A tryptophan in a surface loop marked one end of the site on GspG, the major pseudopilin of the type II secretion system in Gammaproteobacteria. Beside it ran the edge of a short strand, with a largely hydrophobic groove between that strand and a helix. The binder was a 64-residue minibinder. All structures and effects on binding described here were computed, so they are plausible estimates and not measurements.

Target sequence: LASLVVPNLLGSKEKADRQKAISDIVALENALDMYRLDNGRYPTTEQGLEALIQQPANMADSRNYRTGGYIKRLPKDPWGNDYQYLSPGE

Starting binder: QHIILFPQKEYEEAKELVEEIIEKGYDDEDEIKEAVEDAAEEIDEGEEIFINQLERLYYYLKNQ

This is the structural model for those sequences.
């Protein structure tokens, strides 16, 4: 932190948006970790977060995929867009 | 390996900042970490979760 002190430049809406984003990322990471536990790897970047909702068409072994997926729905970011997901690969 | 997640709006800014850090060509991990921490503060008050995501993005983009 060039800043050893984080300035509070945000209003109450910006704080709420930040908290939503943090909460969403935690929920998505938890779902991705459960996906990896069942399927042996994270979804690829091309498969994307949609793999958490329905089984990807190009899975090598579909028998371990959880019925109903890993999250009830994909959250949108506070600005109405999908979250950017990048898988590092294996 | 580590997954990377950003809100889409923050990702565009994060990518620009990280690409600038890569272009500077730091050799020292402490310098890289300091630059990543500065970038995180520009985007989102330097929250630890975003510092971690930016560091992951740095290595992801550097290795492409």
């Amino acid at each position: 932190l060039a800043s050893l002190v984080v300035p509070n430049l945000l209003g109450s809406k910006e704080k709420a948006d930040r908290q939503k984003a943090i909460s969403d990322i935690v929920a998505l990471e938890n779902a991705l970790d459960m996906y990896r536990l069942d399927n042996g790897r994270y979804p690829t970047t091309e498969q994307g977060l949609e793999a958490l909702i329905q089984q990807p068409a190009n899975m090598a072994d579909s028998r371990n995929y959880r019925t109903g997926g890993y999250i009830k729905r994909l959250p949108k970011d506070p600005w109405g867009n999908d979250y950017q997901y990048l898988s590092p690969g294996e | 390996q580590h997954i990377i997640l950003f809100p889409q709006k923050e990702y565009e800014e994060a990518k620009e900042l990280v690409e600038e850090i890569i272009e500077k060509g730091y050799d020292d991990e402490d310098e890289i970490k300091e630059a990543v921490e500065d970038a995180a503060e520009e985007i989102d008050e330097g929250e630890e979760i975003f510092i971690n995501q930016l560091e992951r993005l740095y290595y992801y983009l550097k290795n492409q």

In the starting model, binder I4 and F6 formed backbone hydrogen bonds with target L86 and Q84, pairing strand with strand. Binder I3 and L5 lay in the groove, P7 and K9 rested on the tryptophan, W79, and later parts of the binder met the target helix from R18 to E29. This design served as the first lead. Each new design was made from the current lead and compared with it, and all substitutions were in the binder.

R56Q was predicted to weaken affinity for the target. Binder R56, in the third helix, had formed a salt bridge with target E29, whereas glutamine made no steady contact. Binder I49 and F50 also came away from target I25. A shorter, neutral side chain probably could not replace the charge pairing, and arginine stayed.

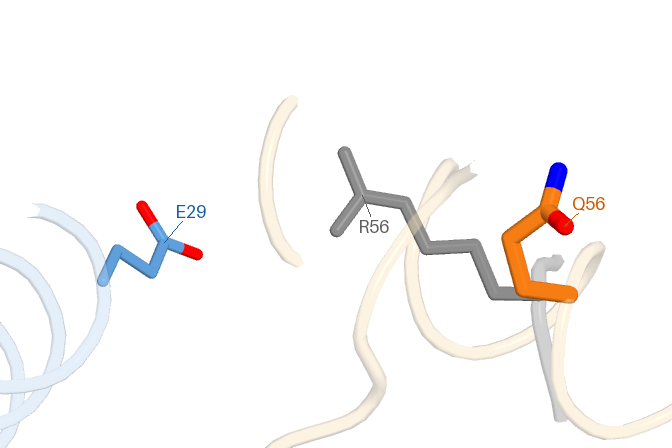
R56Q near target E29, with the old side chain in gray, the new one in orange and the target in blue. Dashes in these pictures mark polar contacts in a single prediction; the text goes by what most predictions agree on, which may be fewer bonds.

G46W, when placed in the current lead, left predicted binding about where it was. Neither glycine nor tryptophan at this binder loop position held a steady contact with the target, so the added bulk apparently found nothing to cover. It was not kept.

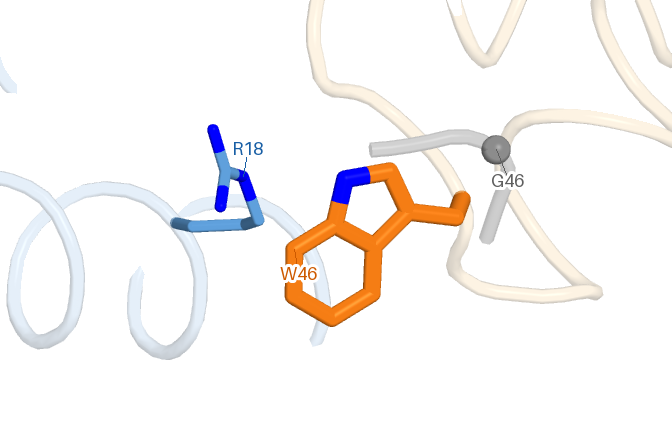
G46W, shown with target R18.

The Q1W+F6M+E41G+E45Q design was estimated to have lower affinity than the current lead. The binder's first residue gave up its packing on target P88 and only grazed target Y42. M6 retained the backbone bond to target Q84, and position 41 made no steady contact before or after. Q45 still lay against target R18 but lacked the glutamate's salt bridge. That lost charge pair was a plausible cost, though no substitution could be singled out, and all were dropped.

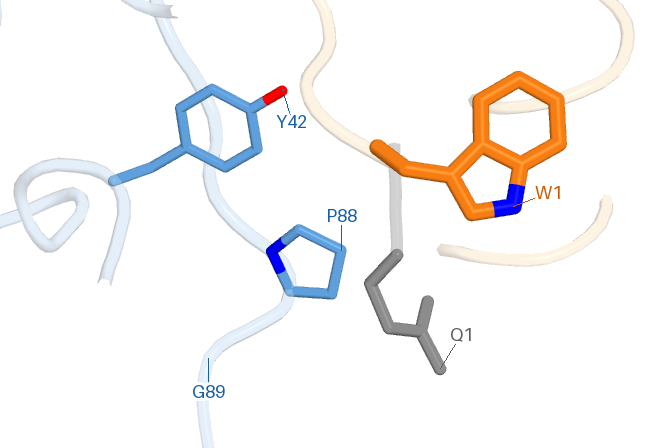
Q1W, shown with target Y42, P88 and G89.

With I4V, computed binding came out stronger than for the current lead. Valine kept both the backbone bond and the packing with target L86. Nearby, binder Y60 gained contact with target S87 and P88, while binder I3 left target E29. Both residues at position 4 are beta-branched and suit a strand, but the smaller one may have let the third helix settle closer. This design became the lead.

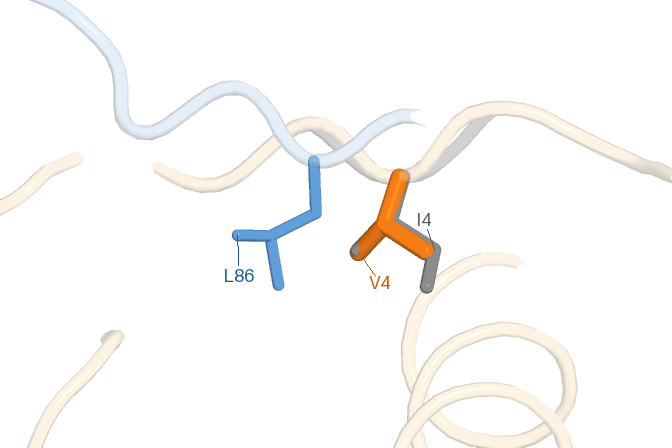
I4V beside target L86.

P7W was predicted to weaken affinity sharply. Proline, just past the binder's strand, had sat against target D77, W79 and Y83. Tryptophan kept these neighbors and reached target A21 and I25 too, but binder F50 lost target I22 and I25, and the acidic residues around target R18 rearranged. The large ring probably crowded the space and displaced other parts of the binder, so proline stayed.

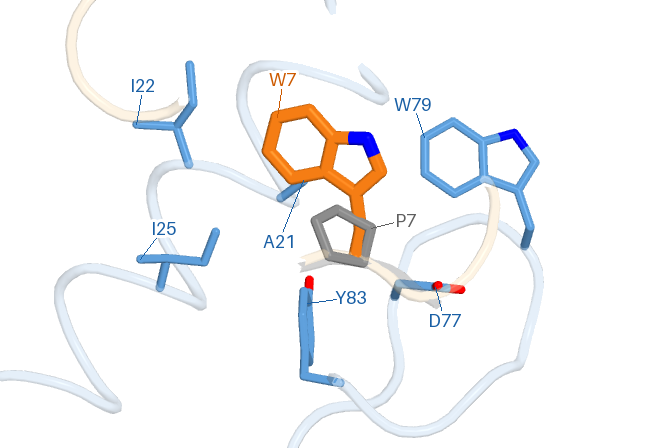
P7W among target A21, I22, I25, D77, W79 and Y83.

V4I+E47K shifted modelled binding unfavorably and was set aside. Restoring isoleucine preserved the pairing with target L86, but binder Y60 lost target S87. In the binder loop, E47 had lain against target R18, and lysine made no steady contact, as might be expected of a positive charge near arginine. Since the design also undid a helpful substitution, the lysine's share of the loss was unclear.

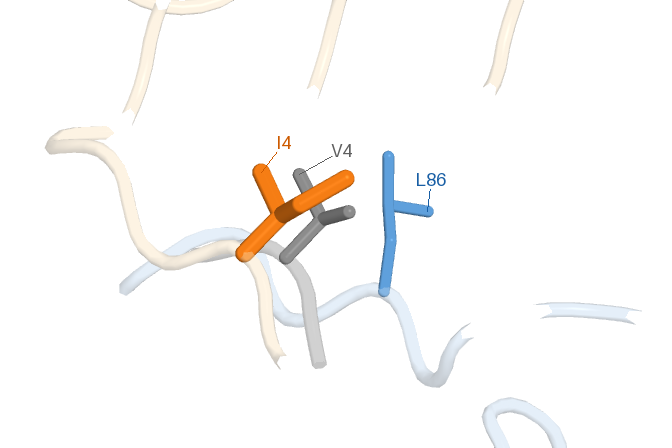
V4I beside target L86.

The affinity of the Q1S+E10D design was estimated to be higher than that of the current lead. Binder position 1 remained marginal, with serine just brushing target Y42. The clearer change was in the first helix, where E10 had only grazed target W79 and D10 formed a salt bridge with target R18. Binder D44 also met that arginine, while E47 left it and K9 came close. The new charge pair was the likelier explanation, although it was not tested alone. Both substitutions were carried forward.

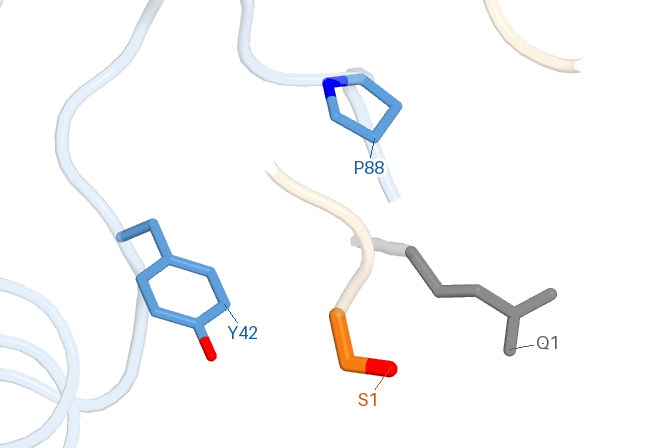
Q1S near target Y42 and P88.

With I3M+Y11T, predicted binding came out much weaker than for the current lead. Methionine still covered target L32, Y42 and Y85, trading target S87 for E29. Threonine kept target Q84 but lost target L86, which the tyrosine ring had covered. The salt bridge from binder D10 to target R18 also disappeared. Poorer packing on both sides of the paired strands may have loosened the fit, and neither substitution was retained.

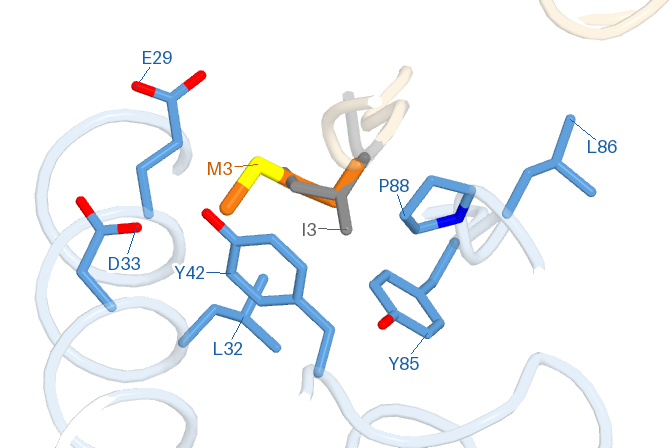
I3M, shown with target E29, L32, D33, Y42, Y85, L86 and P88.

V4N was predicted to reduce affinity greatly. Asparagine preserved the backbone bond and still touched target L86, but binder I3 lost target S87, and binder Y60 lost both S87 and P88. Asparagine is polar and favors strands less than valine or isoleucine, so it was probably a poor partner for the leucine and a poor support for the pairing. Valine stayed.

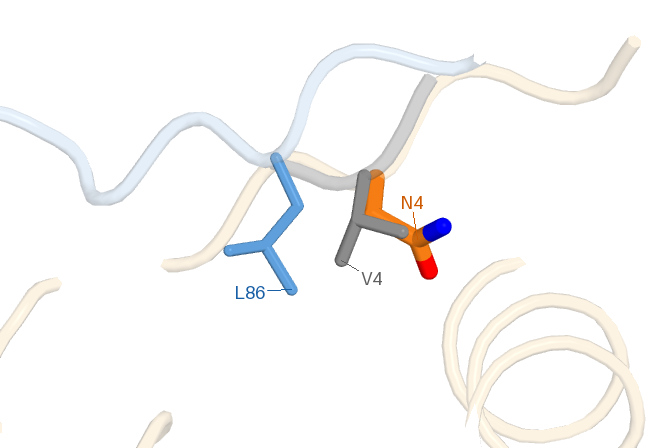
V4N beside target L86.

K9R left the modelled binding of the current lead essentially unchanged. Arginine packed on target W79 as lysine had, and no longer sat close to the like-charged target R18. Either long, basic side chain seemed able to lie against the indole ring. With no clear gain, lysine was retained.

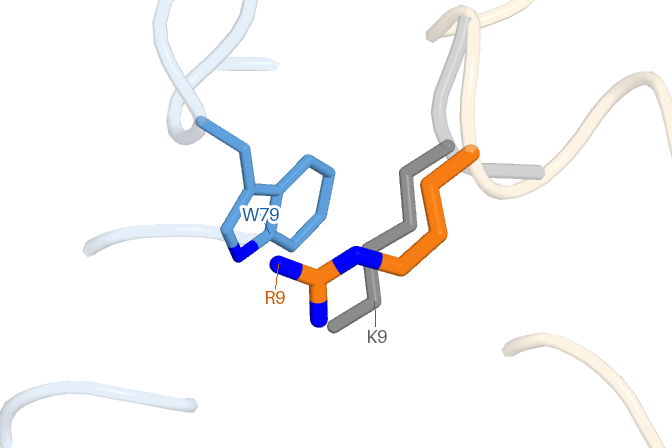
K9R against target W79.

The S1K+L5M+P7R+L57Q design was estimated to bind far more weakly than the current lead. The model could not place it reliably on the target, so its contacts could not be interpreted. Binder S1 and L57 had been peripheral, but L5 had filled the groove and P7 had fitted beside target W79. Disturbing those central positions was a reasonable suspect, without proof against any one substitution, and the design was discarded.

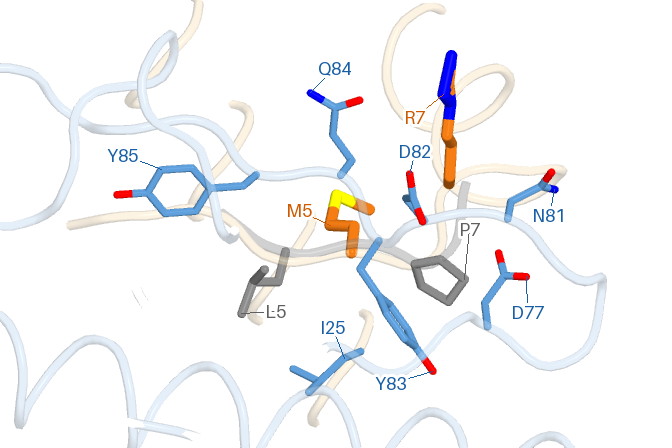
L5M and P7R, shown with target I25, D77, N81, D82, Y83, Q84 and Y85.

With L5Y, computed binding came out far weaker than for the current lead. Leucine had reached from the binder strand to target I25, L28, L49 and Y85. Tyrosine kept only I25 of these and lay against target E29 and L32 instead. The rigid, hydroxyl-bearing ring apparently could not enter the hydrophobic floor of the groove, and it was not adopted.

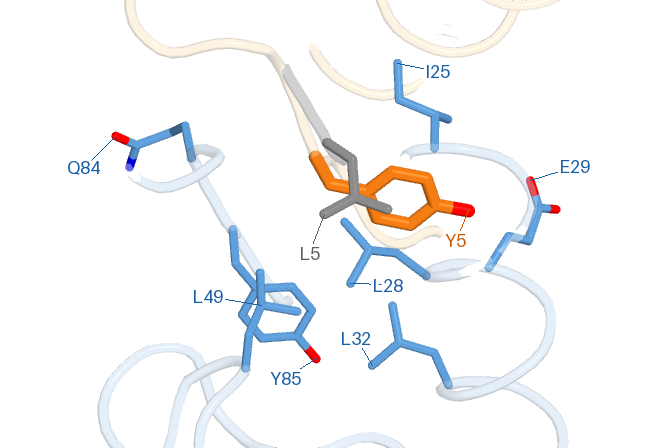
L5Y among target I25, L28, E29, L32, L49, Q84 and Y85.

H2L+I3P+L5I+P7A was predicted to improve affinity and became the lead. Binder L2 stayed at the margin, and P3 retained target L32, Y42 and Y85. I5 kept target I25 and L28, exchanging L49 and Y85 for E29, L32 and Y83. A7 held the same target neighbors as proline. Binder S1 gained target P88, while F50 lost target I25 and Y60 lost target S87 and P88. Compact side chains may have seated the strand better, but the gain belonged to the set as a whole.

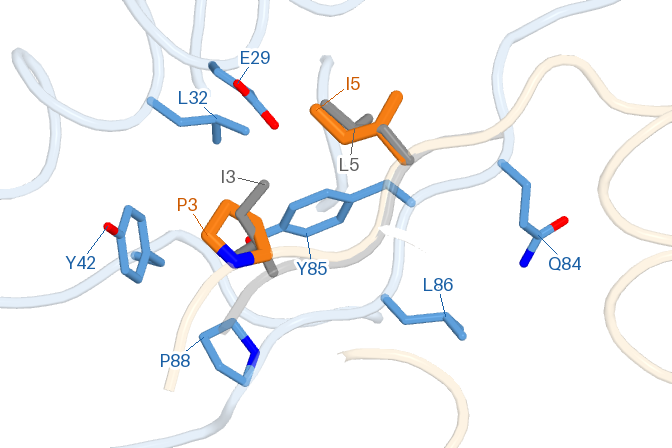
L5I and I3P, shown with target E29, L32, Y42, Q84, Y85, L86 and P88.

I49D, placed in the current lead, left predicted binding much as it was. Isoleucine in the binder's third helix had packed on target I22 and I25, whereas aspartate only skimmed I22, and binder F50 lost that residue too. Tolerance of a charge here suggested that this hydrophobic contact contributed little. The lead kept isoleucine.

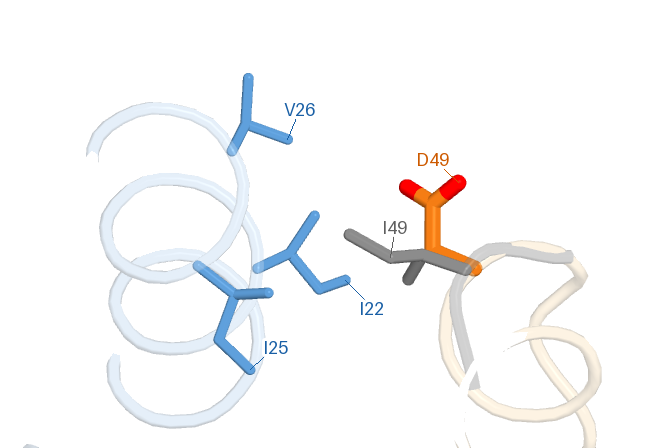
I49D near target I22, I25 and V26.

The estimated affinity of F6I+Y11F+R56Q+L57I was far below that of the current lead. Binder I6 kept the backbone bond to target Q84, and position 57 still only grazed target L86. F11 lost its packing on L86, and Q56 again lacked the salt bridge to target E29. A new hydrogen bond from binder Q8 to target Q84 evidently did not compensate. R56Q had been unfavorable alone and probably contributed, but the other effects could not be separated. None was kept.

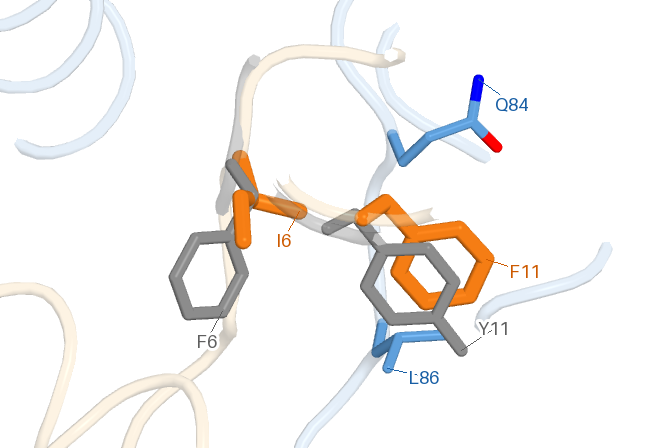
Y11F and F6I near target Q84 and L86.

With F50M, modelled binding came out stronger than for the current lead. Phenylalanine in the binder's third helix had packed on target I22. Methionine only brushed target R18, and binder I49 also left I22. These contacts did not explain the gain, though a flexible side chain may have been easier to accommodate than a ring. The substitution was carried forward.

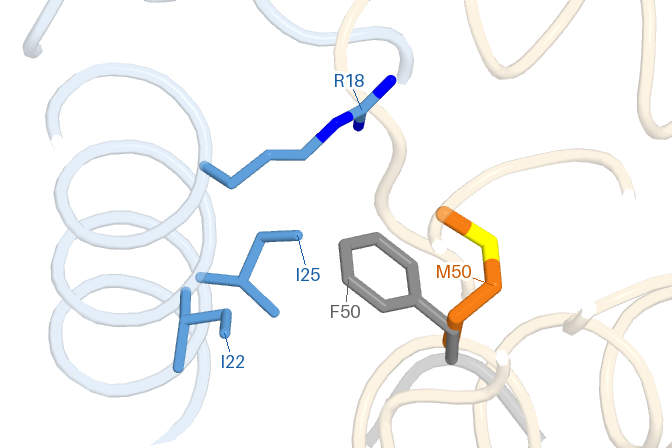
F50M near target R18, I22 and I25.

L2F was predicted to leave affinity about the same. Both side chains made only glancing contact with target Y42 and P88, so this position near the binder's N-terminus seemed to gain nothing from a ring. Leucine stayed.

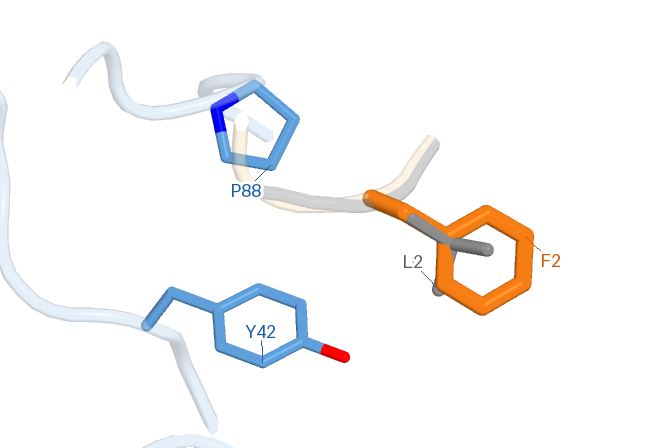
L2F near target Y42 and P88.

V4I+A7P produced no clear shift in computed binding from the current lead. Isoleucine kept the pairing with target L86 and added target P88, while proline contacted target D77, W79 and Y83 as alanine had. Binder Y60 regained target P88, and binder I5 lost target L32. Both starting residues were thus tolerated together, suggesting that valine's earlier advantage might depend on its neighbors. The lead was unchanged.

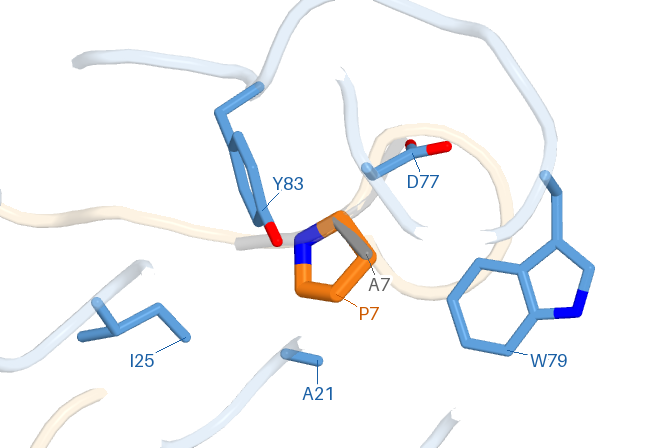
A7P among target A21, I25, D77, W79 and Y83.

The A7H+M50W design was estimated to have lower affinity than the current lead. Histidine met the same target D77, W79 and Y83, and tryptophan packed on target I22 and I25, while binder E47 lost I22. The extra packing brought no net benefit. Crowding at either position would fit the earlier P7W and F50M results, but the two were not separated, and both were dropped.

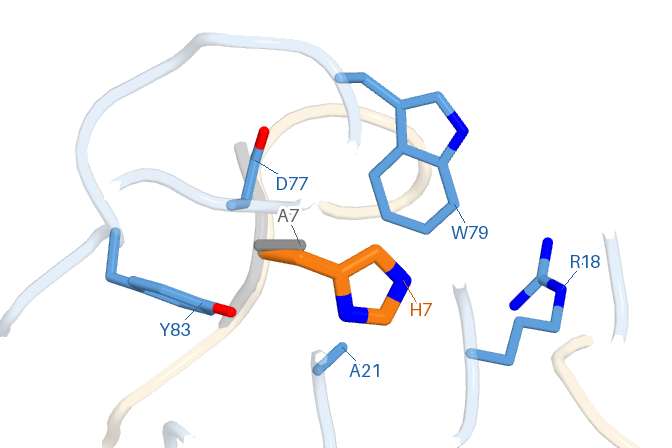
A7H, shown with target R18, A21, D77, W79 and Y83.

The best design overall was the lead established by F50M. It carried Q1S+H2L+I3P+I4V+L5I+P7A+E10D+F50M, had a confidently modelled interface, and was predicted to bind far better than the starting design.

Final binder: SLPVIFAQKDYEEAKELVEEIIEKGYDDEDEIKEAVEDAAEEIDEGEEIMINQLERLYYYLKNQ

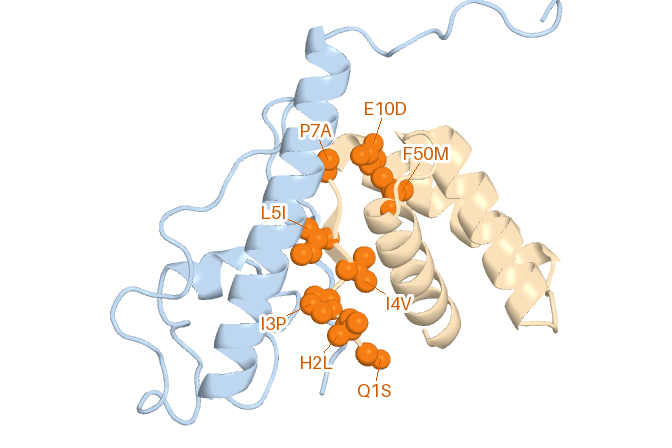
The final complex, with the target in pale blue, the binder in pale orange and side chains that differ from the start as orange spheres.

Overall, the predictions favored a binder strand paired through positions 4 and 6 with the backbone of target L86 and Q84, and lined with compact side chains. They preferred valine, or in some settings isoleucine, at binder position 4, and leucine or isoleucine at position 5 in the groove by target I25 and L28. Proline or isoleucine at position 3 covered target L32, Y42 and Y85. Beside target W79, position 7 suited alanine or proline, and position 9 accepted lysine or arginine. Tyrosine at position 11 covered target L86 in every lead, although it was never changed alone.

Around this core, the predictions favored binder R56 against target E29, methionine over phenylalanine at position 50 and, less certainly, an acidic partner such as binder D10 for target R18. Binder positions 2, 46 and 49 were indifferent to the single substitutions tried. The changes to avoid were asparagine at position 4, large rings at positions 5 and 7, and loss of the arginine at position 56.